# Nanobody mutations against the flagellar brake protein YcgR

The target is YcgR from Thauera aminoaromatica.

Target sequence: MAELSTPSPASPAPLDGGRGDELEKFTLRGARQILQLLQDLITHRGLITAHTGGGHSFMTAVLKVDEERGRVVLDPSPDPQANRRALAAPRLTCVTQLDGIRIQFPLVGLGEGQDKGRPALFAPLPAEMLRLQRREFYRLQVPLAHELSCLLKAEDLARKPVEVSARVIDIGAGGVAVVVPTGAAEFVIGGTLPACRLALPDGEPIELDLEVRNLNRQTQRNGTEQLRVGLRFAALPRAADTRIQRYIFKTERALNAKARGGL

Starting nanobody, numbered sequentially: QVQLVESGGGMVQPGGSLRLSCAASGATFVYFAMSWVRRAPGKGPEWVSYIGPVGGGLDYADSVKGRFTISRDNAKNTLYLQMNSLKPEDTALYYCARDQDWYDYGKFDIWGQGTQVTVSS

All structures and binding changes described here are computational predictions, not experimental observations.

## Y105V

Is complex formation with the target favoured or disfavoured by Y105V? Neither: predicted binding is about the same, so the starting design remains the incumbent.

In the binder's CDR3 loop, Tyr105 lies against target Arg118 and hydrogen-bonds to it. Valine loses the bond and only grazes the arginine. Meanwhile, binder Trp102 trades target Asp115 for Ile42, Arg45 and Ala61, which may offset the loss.

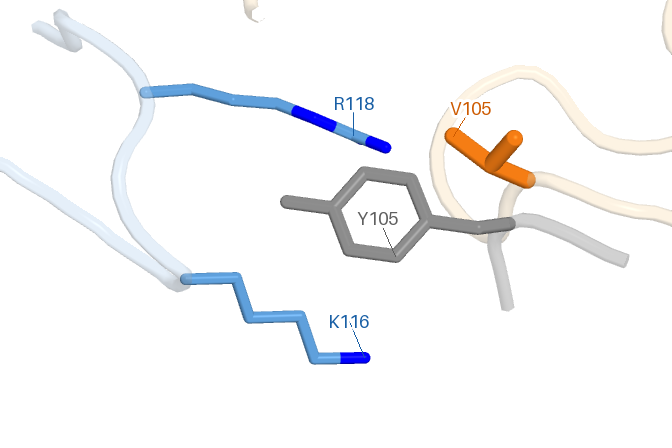
Y105V beside target Lys116 and Arg118, with the old side chain gray, the new one orange and target residues blue. The close-ups each come from a single predicted structure, whose polar contacts are dashed; only those that persist from model to model count as bonds in the text.

## Y105F

Would Y105F strengthen the binder's grip? No, the predicted grip weakens slightly, and the incumbent stays.

Phenylalanine keeps a ring against target Arg118 but lacks the hydroxyl for a hydrogen bond. The backbone of binder Gly55 also loses its bond to target Asp75. The ring alone seems to offer little here.

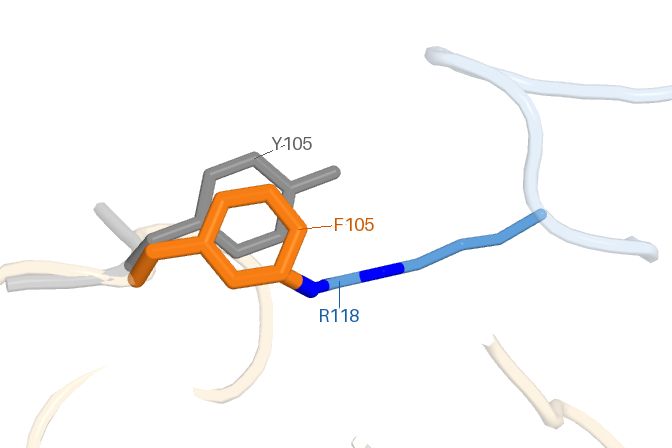
Y105F beside target Arg118, with the old binder laid onto the new pose.

## Y105T

Does Y105T reduce how well the binder holds on? No, the modelled hold becomes firmer, and this mutant becomes the incumbent.

Threonine keeps a hydrogen bond to target Arg118 without the ring's packing. Binder Trp102 gains contact with target Arg45, and binder Tyr103 with target Leu63. Together, the three substitutions suggest that the hydroxyl helps and that a compact side chain lets its neighbours settle better.

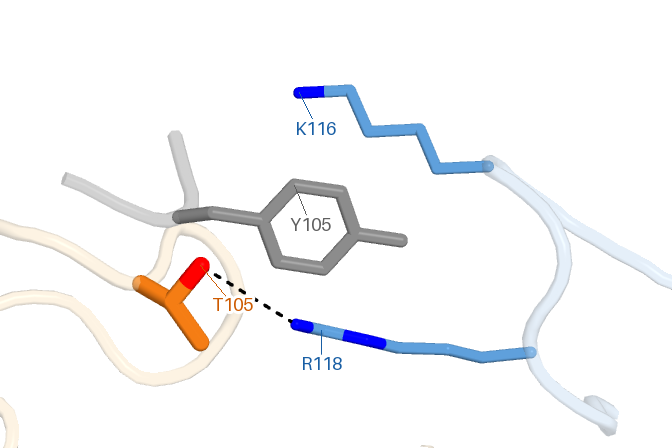
Y105T beside target Lys116 and Arg118.

## V30I

Does V30I favour or disfavour the complex? Neither, by prediction, and the incumbent keeps valine.

Val30 in CDR1 rests against target Leu47. Isoleucine, although larger, hardly reaches that leucine, while binder Tyr31 picks up target Leu263. Extra hydrophobic bulk does not automatically mean closer packing.

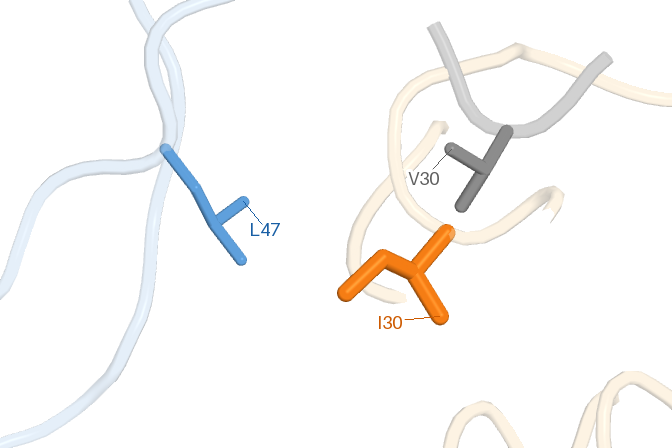
V30I beside target Leu47.

## V54M

Would V54M tighten the grip on the target? No, the computed grip is weaker, and the mutation is dropped.

Val54 in CDR2 sits against target Met59, Thr60 and Asp75, and its backbone bonds to Asp75. Methionine keeps all this and also reaches target Leu47. However, the backbone bonds from binder Gly55 to target Asp75 and from binder Gly56 to target Pro76 disappear. The longer side chain probably displaces the loop.

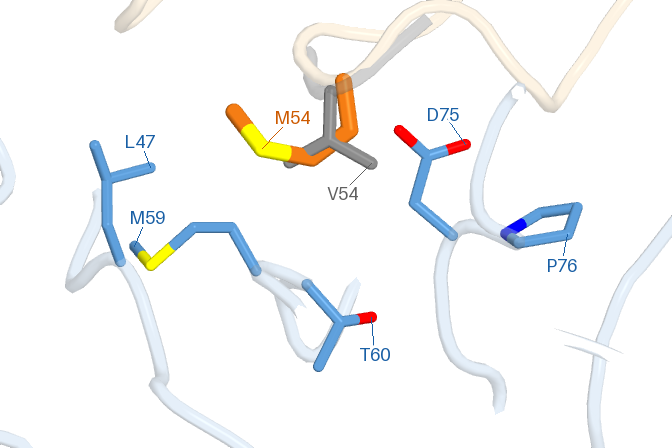
V54M among target Leu47, Met59, Thr60, Asp75 and Pro76.

## V54L

Does V54L loosen the binder's hold? Yes, the predicted hold is greatly reduced, and Val54 stays.

With leucine, the nanobody cannot be placed reliably on the target, so there are no trustworthy new contacts to compare. Taken with methionine, this suggests that the space by target Met59, Thr60 and Asp75 suits a short, beta-branched side chain.

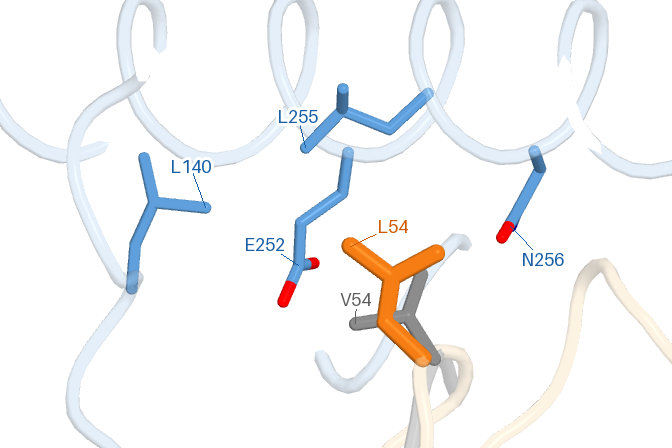
V54L with target Leu140, Glu252, Leu255 and Asn256, the old binder laid onto the new pose.

## G57A

Is complex formation favoured or disfavoured by G57A? It is predicted to be strongly favoured, and G57A joins Y105T in the incumbent.

Alanine preserves the backbone bond from this CDR2 position to target Asp75. The gains lie elsewhere: binder Gly56 adds a backbone bond to Asp75, and binder Trp102 reaches target Gly46 and Leu47, although binder Pro53 loses touch with Asp75. Alanine is less flexible than glycine, so it may steady the loop around the aspartate.

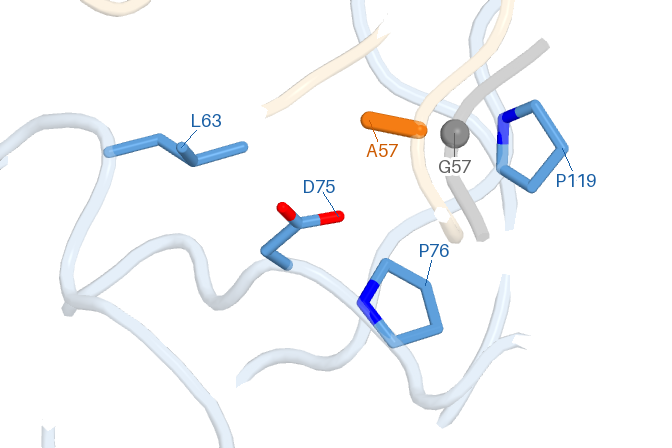
G57A among target Leu63, Asp75, Pro76 and Pro119.

## Q100W

Would Q100W give a stronger grip? No, it weakens predicted binding, and the incumbent stands.

Gln100 in CDR3 bonds to target Arg45 through its backbone. Tryptophan retains that bond and adds packing against the arginine. Yet binder Trp102 loses target Gly46, and binder Tyr103 gives up its contact with target Arg118 and its bond to the Asp115 backbone, gaining a bond to Lys116 instead. The bulky ring may cost its neighbours more than it contributes.

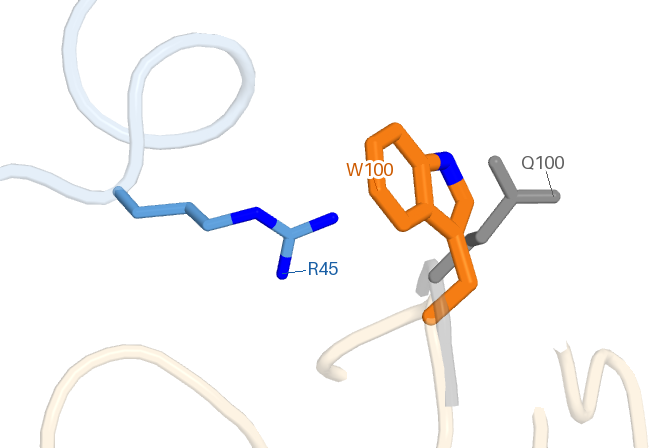
Q100W beside target Arg45.

## G52Y

Does G52Y reduce the hold on the target? Yes, the computed hold falls sharply, and the mutant is set aside.

Gly52 in CDR2 only brushes target Asp75. With tyrosine, no dependable binding arrangement emerges. A plausible reading is that a ring cannot fit so near the loop's backbone bonds to the aspartate.

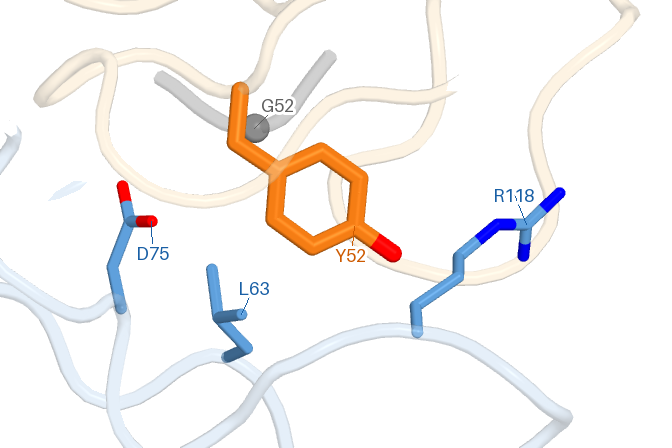
G52Y with target Leu63, Asp75 and Arg118.

## G52R

Is the complex favoured or disfavoured by G52R? It is heavily disfavoured in the prediction, and the incumbent is unchanged.

A positive charge might seem a good partner for target Asp75, which glycine scarcely contacts. But this mutant's placement is also too uncertain to interpret. As with tyrosine, size is the likely obstacle.

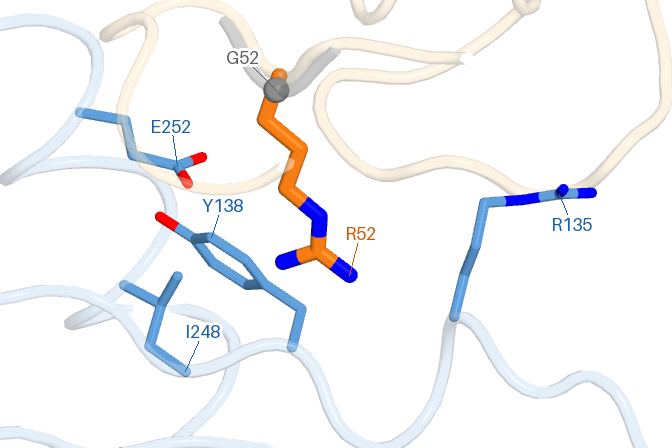
G52R with target Arg135, Tyr138, Ile248 and Glu252, the old binder laid onto the new pose.

## G52A

Would G52A strengthen the grip? Yes, predicted binding improves, and the incumbent now carries G52A+G57A+Y105T.

Where glycine only skims target Asp75, alanine settles against target Leu63, taking over that contact from binder Pro53. There appears to be room for a methyl group beside this hydrophobic residue, though not for tyrosine or arginine.

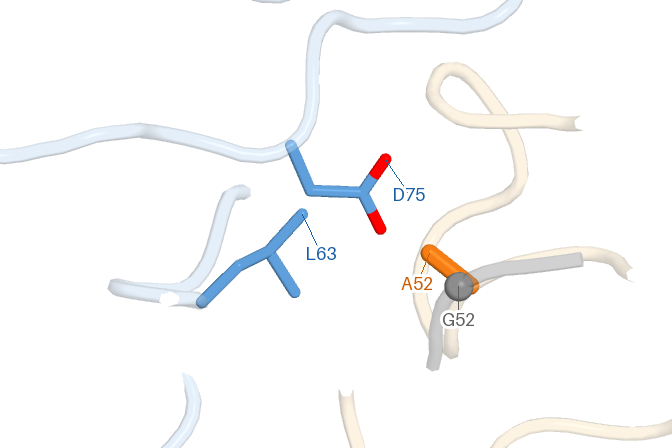
G52A beside target Leu63 and Asp75.

## Y50W

Does Y50W weaken the binder's hold? No, the modelled hold is essentially unaffected, and the incumbent keeps Tyr50.

Either aromatic ring at this CDR2 position lies against target Arg118. Binder Thr105 loses its bond to that arginine, while binder Tyr31 shifts from target Pro7 to Leu4 and the Ser5 backbone. The larger ring seems to do much the same job.

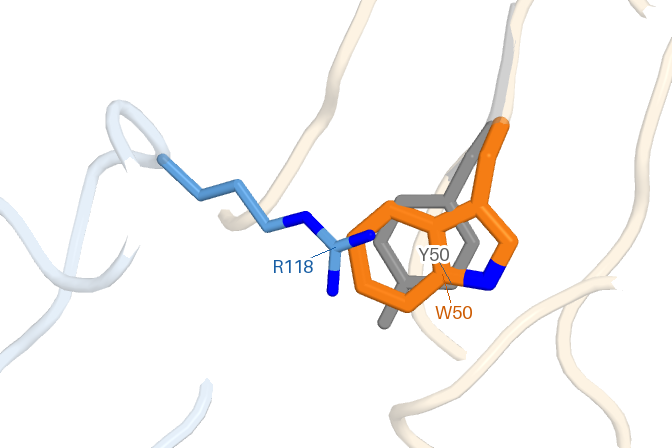
Y50W beside target Arg118.

## T28Y

Does T28Y favour or disfavour complex formation? Neither: the prediction hardly moves, and the mutation is not kept.

Thr28 in CDR1 has no consistent contact with the target. Tyrosine reaches target Leu4 and Pro7, but binder Tyr103 loses its packing against target Asp115, and binder Thr105 its bond to target Arg118. These changes may cancel, or contacts with the target's N-terminal loop may simply be worth little.

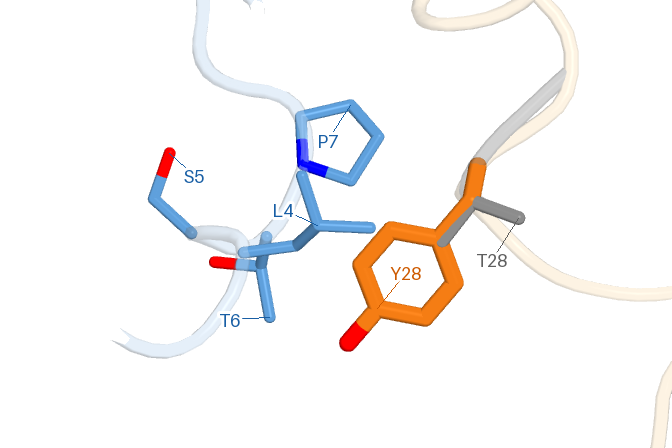
T28Y beside target Leu4, Ser5, Thr6 and Pro7.

## Y31V

Would Y31V improve the grip? No, predicted binding stays roughly where it was, and so the incumbent remains.

Tyr31 in CDR1 touches target Pro7, Arg45 and Leu47. Valine keeps the latter two, which suggests that a modest hydrophobic side chain suffices. Binder Thr105 again loses its bond to target Arg118 without a clear penalty, so that bond alone is unlikely to explain threonine's advantage.

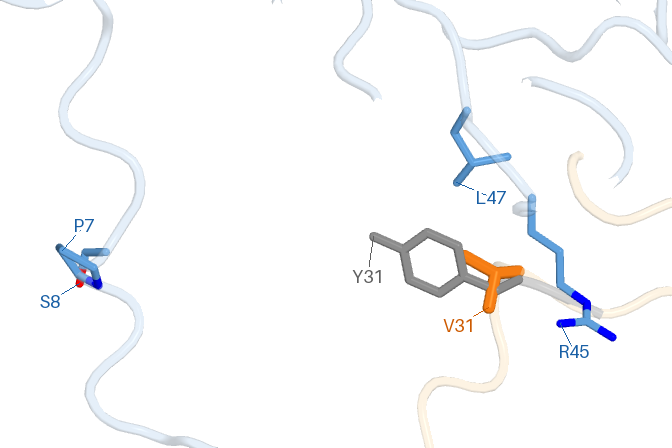
Y31V beside target Pro7, Ser8, Arg45 and Leu47.

## G52A+G57A+Y105T

The best design overall combines these three mutations and is predicted to bind far better than the start, with a confidently modelled interface.

Final sequence: QVQLVESGGGMVQPGGSLRLSCAASGATFVYFAMSWVRRAPGKGPEWVSYIAPVGGALDYADSVKGRFTISRDNAKNTLYLQMNSLKPEDTALYYCARDQDWYDTGKFDIWGQGTQVTVSS

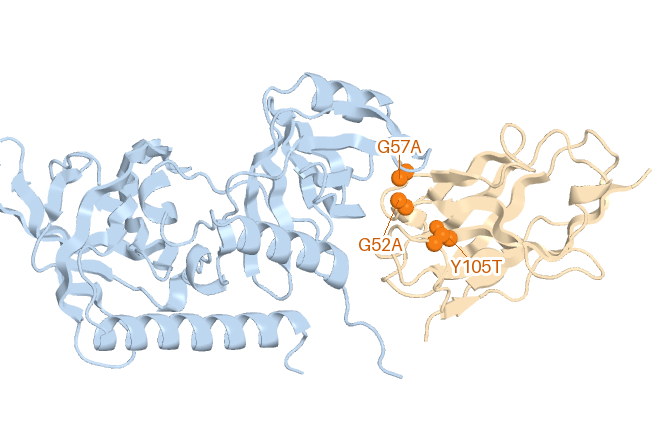
The whole final complex, with the target pale blue, the binder pale orange and the G52A+G57A+Y105T side chains as orange spheres.

## What YcgR wants from a binder

The predictions favour a compact CDR2 whose backbone, from Val54 through Ala57, hydrogen-bonds to target Asp75, with binder Gly56 also bonding to target Pro76. Small side chains suit this loop: alanine at 52 against target Leu63, valine at 54 against target Met59 and Thr60, and alanine at 57.

In CDR3, Trp102 covers a largely hydrophobic target patch including Ile42, Leu47 and Ala61 through Leu63. Binder Tyr103 spans target Leu63, Lys64, Asp115, Lys116 and Arg118, while binder Asp59 and Asp104 form salt bridges with target Arg118 and Lys116, respectively. These four binder residues are never mutated, so their importance is inferred from contacts. Among the side chains compared, the predictions prefer polar ones beside the target's arginines in this loop: glutamine at 100 for Arg45 and threonine at 105 for Arg118.

The substitutions at binder positions 28, 30, 31 and 50 make little predicted difference. The main thing to avoid is added bulk at 52, 54 and 100, since even a new contact can come at the expense of those made by neighbouring residues.